# Side-chain changes in an antibody Fv directed at a Bacillus group-specific protein

A helical lysine, surrounded largely by hydrophobic residues, marked the site examined here on a group-specific protein from Bacillus. The binder was an antibody Fv. All structures and binding effects described below came from computation, and none was measured.

Target sequence: MKVLEKKIKKMMMDLKYLMNHGEVDMDIADVRYQKMLFVALEATGKDYTLHLHEQDKSFLSVSLV

Starting Fv: VH: QVQLVQSGAEVKKPGSSVKVSCKASGGTFSDFDPSWVRQAPGQGLEWMGWILPEEGVTNYAQKFQGRVIITADESSNTAYMELNSLKSEDTAVYYCAKEGPTYTSSGYIEYYLGFDIWGQGTMVTVSS VL: DIVLTQTPLSLPVSLGDQASISCRSSQSLLQSNGITYLHWYLQKPGQSPKLLIYKVSNRFSGVPDRFSGSGSGTDFTLKISRVEAEDLGVYFCSQSRTVLKTTFGAGTKLELK

Backbone model:
């Protein structure tokens, strides 16, 4: 199975989780994944903020406003 | 070590289009996400956009939205920037550049390292 | 868009001088995660820009320790403790407050008196 297909599935899961719960965490080091997800999130027109995960600094948290 | 080699200088008429290439060597195309930055003579740097080559995702500066098309060809390790409806103010050197991940001394990948590798630049002259 | 304002636009120096270049942003560059995505580049005549300082104060590989960066929020400074001939050129600051977009300052030309 292609790595891209797994990445798209993960992005759809993260976006769904974000819409349902208002916050989602992701790997702070995975810049390419972040770019892909943020382009999709910008297309929704929703406002969001970024912050470092309080308990685990290896994660970036995205919160809907 | 990745190197970015760009296509040669071009002279264009107003209203035409230009397509500049940027070939990566010393690494695979999936290992870098090129950005395009231009510089008019005697002026500053102006970011145009980037592409995620594997994902096919682009993002453009508002100024160029609708005129710029950034593409990539994974089989040739080459990215392209096409600028349409050229005007004399589009006369500039066009650079491709990449953001590079780096490892810290602890082995952690350092996020948001700026543009660490730049192509040599491509002069595009638009004159009537 | 976030605007970066560099001052001065031209900085005449003698070799051995200390030089100080300012970059001011129209919005705070401090993310809630404590990271500030401000970088400095040097462009020598006829060359592509080269990365000097990333994330405010970190010297890129091979950059001499006479270069230092500092600042927070909206105000950032690049200092050169003793200017050498190889340091002459145009200095740009840049910001990538998000990973999506980058903007540059207009540049500061470091040149001999």
């Amino acid at each position: 199975m292609k790595v891209l297909e797994k990445k798209i599935k993960k992005m759809m899961m993260d976006l769904k989780y974000l819409m349902n719960h208002g916050e989602v965490d992701m790997d702070i080091a995975d810049v390419r994944y972040q770019k892909m997800l943020f382009v999709a999130l910008e297309a929704t027109g929703k406002d969001y903020t970024l912050h470092l995960h309080e308990q685990d600094k290896s994660f970036l948290s995205v919160s809907l406003v | 070590q990745v190197q970015l080699v760009q296509s040669g200088a071009e002279v264009k008429k107003p209203g035409s289009s230009v397509k500049v290439s940027c070939k990566a060597s010393g690494g695979t195309f999936s290992d870098f996400d090129p950005s395009w930055v231009r510089q008019a003579p005697g002026q500053g740097l102006e970011w145009m956009g980037w592409i995620l080559p594997e994902e096919g995702v682009t993002n453009y500066a508002q100024k160029f939205q609708g005129r710029v098309i950034i593409t990539a060809d994974e089989s040739s390790n080459t990215a392209y920037m096409e600028l349409n409806s050229l005007k004399s103010e589009d006369t500039a050197v066009y650079y491709c550049a990449k953001e590079g991940p780096t490892y810290t001394s602890s082995g952690y990948i350092e996020y948001y390292l700026g543009f660490d590798i730049w192509g040599q630049g491509t002069m595009v002259t638009v004159s009537s | 868009d976030i605007v970066l304002t560099q001052t001065p636009l031209s900085l005449p120096v003698s070799l051995g001088d200390q030089a100080s270049i300012s970059c001011r942003s129209s919005q705070s560059l401090l993310q809630s995660n404590g990271i500030t995505y401000l970088h400095w580049y040097l462009q020598k005549p006829g060359q592509s820009p080269k990365l000097l300082i990333y994330k405010v104060s970190n010297r890129f590989s091979g950059v001499p320790d006479r270069f230092s960066g500092s600042g927070s929020g909206t105000d950032f400074t690049l200092k050169i403790s003793r200017v050498e001939a190889e340091d002459l050129g145009v200095y740009f600051c840049s910001q990538s407050r998000t990973v999506l977009k980058t903007t540059f300052g207009a540049g500061t030309k470091l040149e001999l008196k």

Numbering ran sequentially along each chain. Binder residues are labelled heavy or light, and all others belong to the target. Each mutant was compared with the template, meaning the best design up to that point.

The lysine, target K35, formed a salt bridge with heavy E99 and lay against heavy W50, heavy L52 and light V99. Nearby, heavy D33 paired with target R32, and heavy E55 with target K7. The light chain covered target F38 and E42 with CDR-L3 and reached the strand at target L50 and H51 with CDR-L1.

## The basic residues of the target helices

Modeling suggested that, upon the heavy E99R change in CDR-H3, the binder lost much of its affinity for the target. The glutamate had supplied a counter-charge to target K35, whereas the arginine mutant could not be placed on the target with confidence. Its contacts were therefore unknown, but a bulky positive side chain facing the lysine would plausibly repel and crowd it. The starting design remained the template.

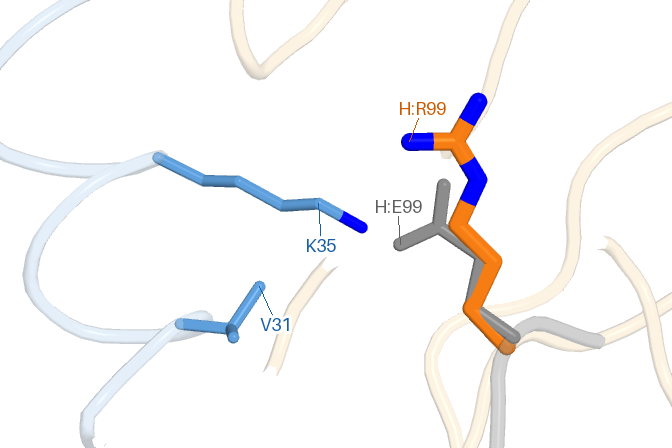
Heavy E99R is laid onto the earlier design's pose near target V31 and K35, with the old side chain in gray, the new one in orange and target residues in blue. Here and below, any dashes link polar atoms that lie close in one sampled model; some don't hold up in repeat predictions, and the text doesn't count them.

Heavy F32Y, in CDR-H1, was expected to leave affinity essentially intact. Phenylalanine had only grazed target R32, and tyrosine did the same. The added hydroxyl apparently found no useful partner at this margin of the interface, and the change was not kept.

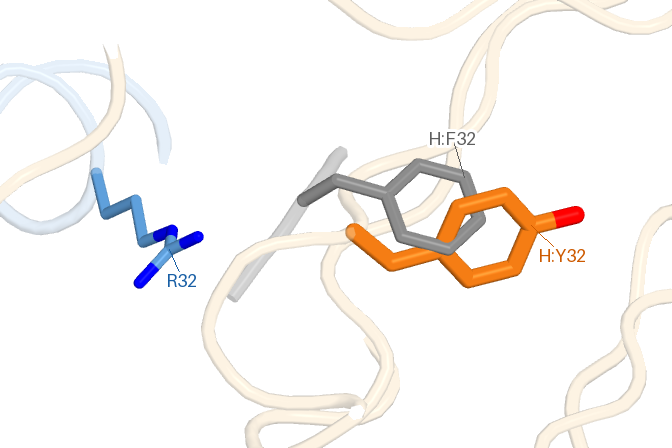
Heavy F32Y is shown with target R32.

The binder bearing heavy P53S, in CDR-H2, was predicted to engage the target more tightly than the template did. Proline had made no consistent contact, and serine only brushed target R32, so the main differences lay in other residues. Heavy D31 now packed against target R32 and formed a salt bridge with it, and heavy E54 paired with target K7, while the backbone hydrogen bond from heavy S30 to target R32 disappeared. Removing the rigid proline may have let the loops present their acidic groups better to this basic surface. The mutant became the template.

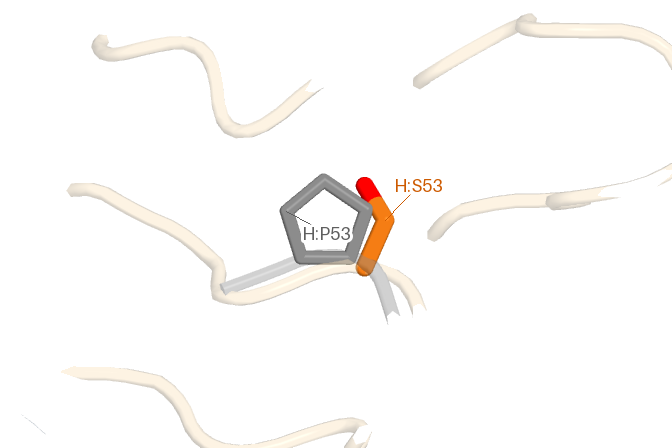
Heavy P53S is shown, with no target residue near enough to be drawn.

## The target strands and the helix face near E42

Upon the light S32Y change in CDR-L1, the modelled binder gained affinity. Serine had hydrogen-bonded to the backbone of target L50 and H51 and rested against the histidine. Tyrosine gave up those bonds but spread across target I28, L50, H51 and L60. This patch was mostly nonpolar, and burying it under a broad ring probably outweighed the lost polar contacts. Elsewhere, heavy N59 came against target V39, while heavy E54 lost its salt bridge to target K7 and light N33 its packing with target L52. The tyrosine was carried forward.

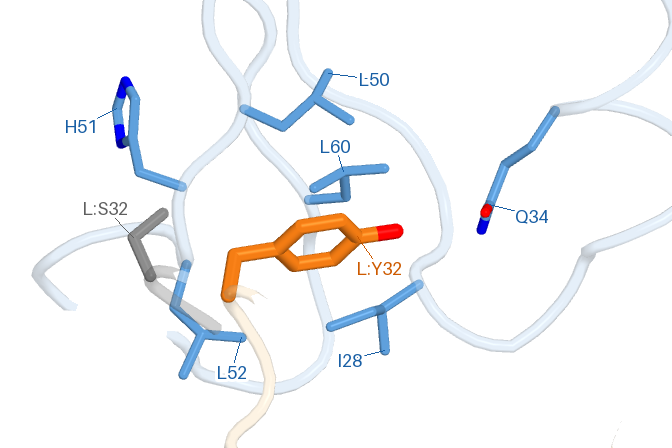
Light S32Y is shown with target I28, Q34, L50, H51, L52 and L60.

Heavy N59R, in CDR-H2, was expected to lower affinity. Asparagine had packed against target V39, and arginine traded this for a salt bridge with target E42. At the same time, light L100 lost its contact with that glutamate. A surface ion pair often contributes little because water solvates both partners well, and this one seemed not to repay the packing it displaced. The template kept its asparagine.

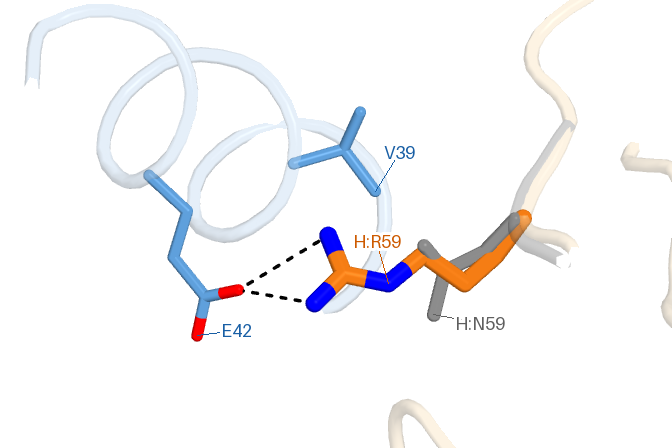
Heavy N59R is shown with target V39 and E42.

The binder bearing light Y32L was computed to bind less tightly than the template. Leucine still touched target L50 and H51 but fell short of target I28 and L60, which the tyrosine had covered. The salt bridge between heavy E54 and target K7 returned without making up the difference. Hydrophobic character alone thus appeared insufficient, and the patch seemed to reward the reach and flat face of the ring. Tyrosine was retained.

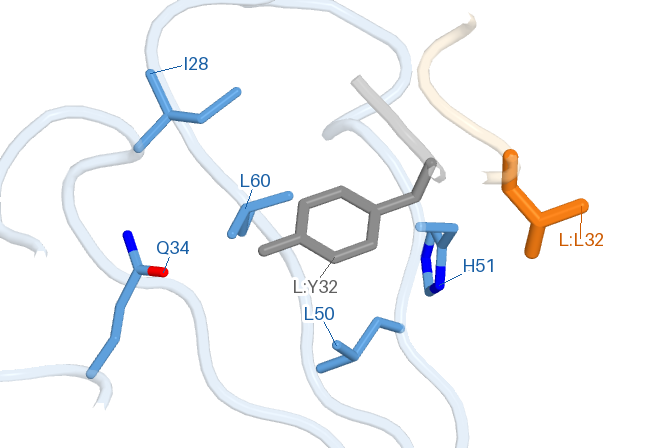
Light Y32L is shown with target I28, Q34, L50, H51 and L60.

Modeling suggested that, with light N33F at the adjacent CDR-L1 position, the binder lost affinity. Asparagine had been in only marginal contact with target I28 and L52. Phenylalanine packed against target L52 and L60, and heavy Y112 gained contact with target V31, so the contacts did not explain the loss. A second ring may have crowded a patch already occupied by light Y32, or the asparagine may have helped to shape the loop. The change was dropped.

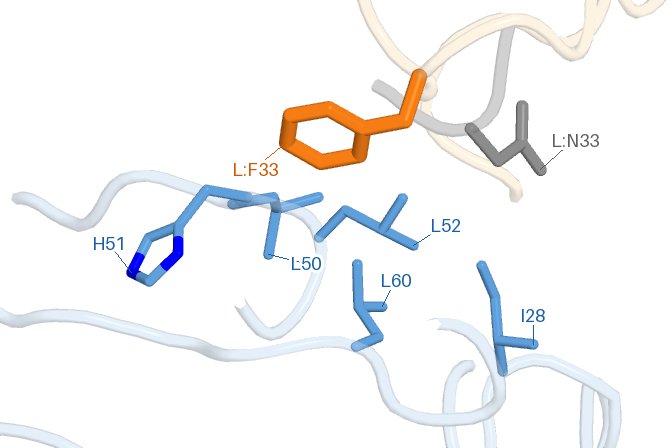
Light N33F is shown with target I28, L50, H51, L52 and L60.

## CDR-H3 and the surface around target V31

Heavy Y112R, in CDR-H3, was expected to raise affinity. Tyrosine had made no persistent contact in the template, whereas arginine lay against target V31. Since valine offers no charged partner, any direct benefit presumably came from nonpolar contact with the long, flexible side chain. Heavy L52 also gained packing with target R32, and light Y32 extended to target L52. The salt bridge from heavy E99 to target K35 was lost, which suggested that the earlier penalty for heavy E99R reflected more than a missing ion pair. This mutant became the template.

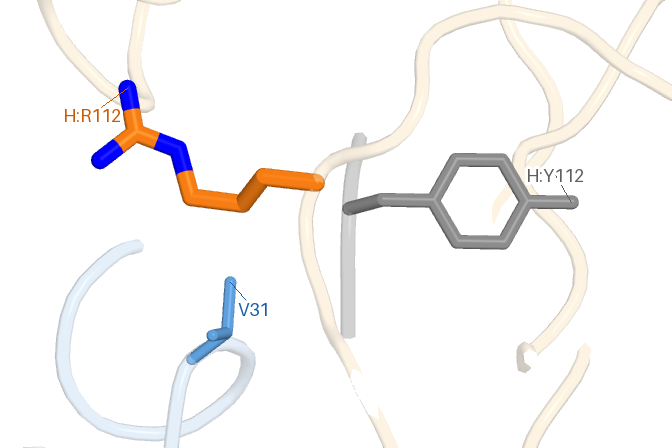
Heavy Y112R is shown with target V31.

The binder bearing heavy L113Y, at the next position, was predicted to hold the target about as tightly as the template did. Neither leucine nor tyrosine made a lasting contact, so the larger ring had no evident way to contribute. The leucine stayed.

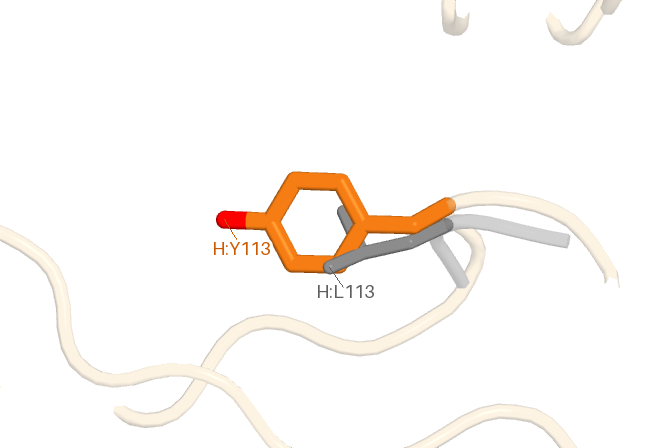
Heavy L113Y is shown, with no target residue within drawing range.

Upon the combined changes heavy P101S in CDR-H3 and light V99I in CDR-L3, the modelled binder gained affinity. Heavy position 101 lacked stable target contact as either proline or serine. Light I99 packed against target V31, Q34, K35 and F38, just as the valine had in the template. Heavy E99 recovered its salt bridge with target K35, and heavy L52 drew away from target R32. The extra carbon of isoleucine may have filled the helix surface more snugly, or serine may have relaxed CDR-H3. Neither change was tested alone, so neither could be credited, and both were carried forward.

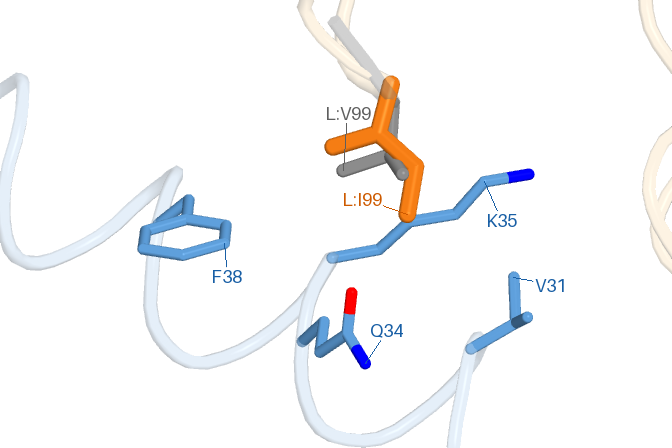
Light V99I is shown with target V31, Q34, K35 and F38.

## Light-chain contacts and the loop periphery

Light Y32S, which restored the starting residue, was expected to lower affinity sharply. Tyrosine had by now spanned target I28, L50, H51, L52 and L60. Serine hydrogen-bonded to the backbone of target L50 and touched target H51, but left the rest of the patch uncovered. The backbone hydrogen bond between heavy S30 and target R32 also reappeared. Together with the leucine mutant, this result supported broad coverage as the main contribution of the position, and tyrosine remained in the template.

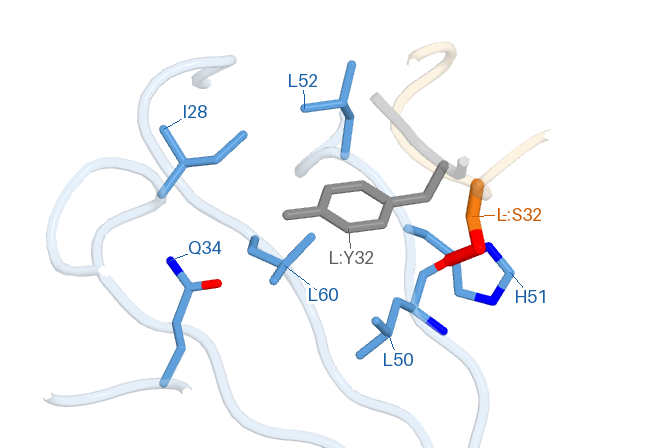
Light Y32S is shown with target I28, Q34, L50, H51, L52 and L60.

The binder bearing heavy Y103I, in CDR-H3, was computed to engage the target about as tightly as the template did. Neither the aromatic nor the branched side chain held a contact with the target. The hydrogen bond between heavy S30 and target R32 formed here too, with no evident benefit, and the change was not adopted.

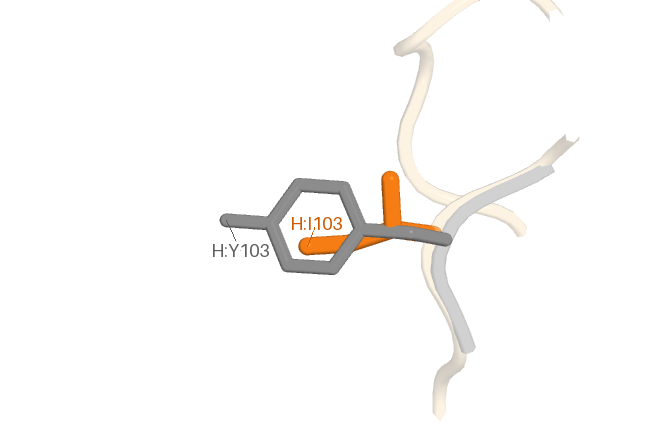
Heavy Y103I is shown, with no target residue close enough to appear.

Modeling suggested that, upon heavy I109P, the binder retained its affinity. This CDR-H3 position had no regular contact with the target before or after the change. Proline restricts the backbone, but the loop apparently accommodated it without disturbing the interface. The template was unchanged.

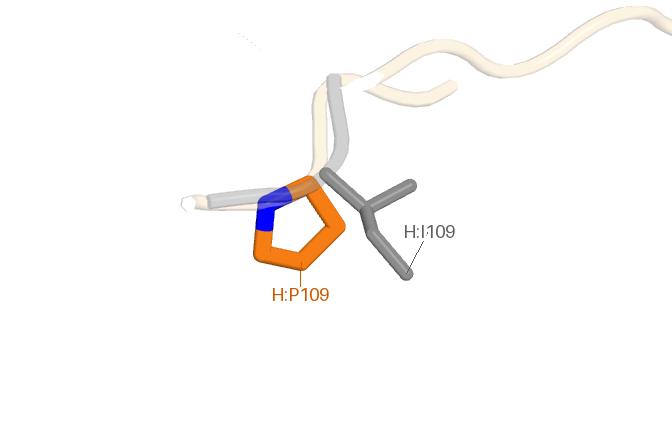
Heavy I109P is shown, with no target residue near enough to be included.

Light Q31N, in CDR-L1, was expected to leave affinity about where it was. The change shortened an amide side chain that made no sustained target contact in either form, despite its place beside light Y32. Heavy S30 again formed its backbone hydrogen bond to target R32, to little apparent effect. Glutamine was kept.

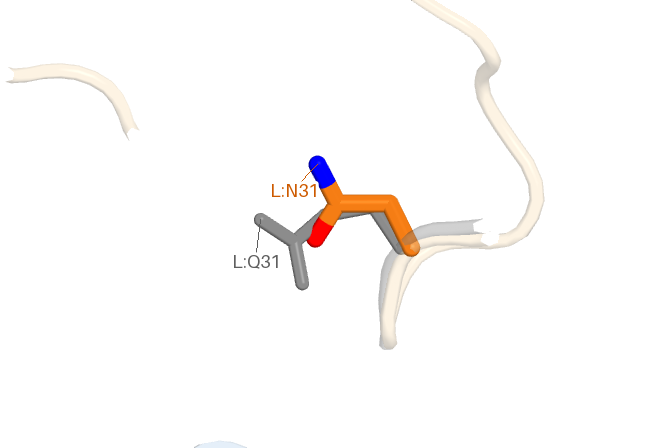
Light Q31N is shown, with no target residue in drawing range.

The binder bearing light L100V, in CDR-L3, was predicted to engage the target far less tightly than the template did. Leucine had packed against target F38 and E42, whereas the shorter valine touched target F38 and V39. The effect spread to CDR-H2, where heavy L52 lost contact with target M36 and heavy V57 with target V39, although the bond from heavy S30 to target R32 returned. The length of leucine may have helped to seat both chains on the helix, and it was retained.

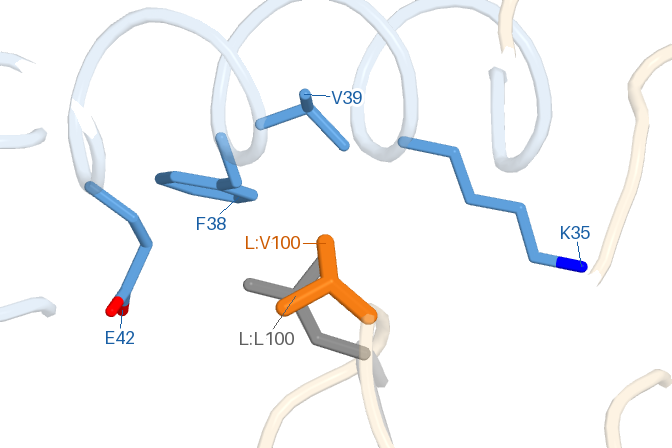
Light L100V is shown with target K35, F38, V39 and E42.

## The interface as a whole

The best design carried heavy P53S, P101S and Y112R together with light S32Y and V99I. Its predicted binding was far stronger than that of the starting Fv, and its interface was modelled with confidence.

Final Fv: VH: QVQLVQSGAEVKKPGSSVKVSCKASGGTFSDFDPSWVRQAPGQGLEWMGWILSEEGVTNYAQKFQGRVIITADESSNTAYMELNSLKSEDTAVYYCAKEGSTYTSSGYIEYRLGFDIWGQGTMVTVSS VL: DIVLTQTPLSLPVSLGDQASISCRSSQSLLQYNGITYLHWYLQKPGQSPKLLIYKVSNRFSGVPDRFSGSGSGTDFTLKISRVEAEDLGVYFCSQSRTILKTTFGAGTKLELK

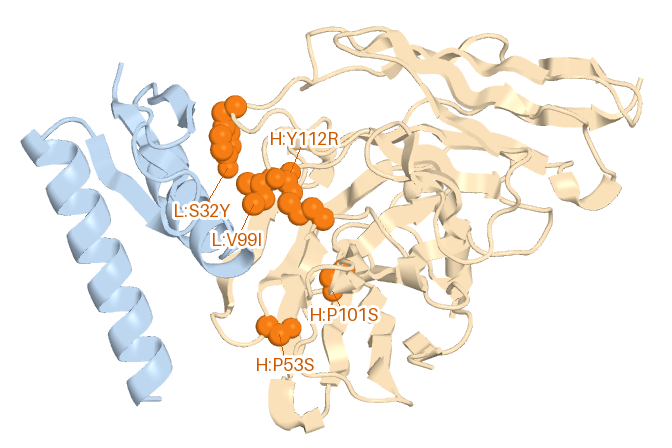
The final complex is shown with the target in pale blue, the binder in pale orange and the side chains that differ from the start as orange spheres.

The predictions favored acidic side chains opposite the basic residues of the target, with close packing around them. In the final model, heavy E99 paired with target K35, heavy D33 with target R32, and heavy E55 with target K7 and R32. Heavy W50, L52 and V57 covered the helix at target K35, M36 and V39, although of all these positions only heavy 99 was varied.

Among the varied positions, the predictions favored a large aromatic ring at light 32 for the nonpolar strand patch, and leucine at light 100 against target F38 and E42. They also favored arginine over tyrosine at heavy 112 beside target V31, and serine over proline at heavy 53. A branched hydrophobic residue at light 99 fitted the helix, with isoleucine supported only in combination with heavy P101S.

The predictions argued against a positive charge at heavy 99 facing target K35, smaller side chains at light 32 or 100, a second ring at light 33, and trading the packing of heavy N59 for a salt bridge. Changes at loop positions that stayed clear of the target mostly made little predicted difference.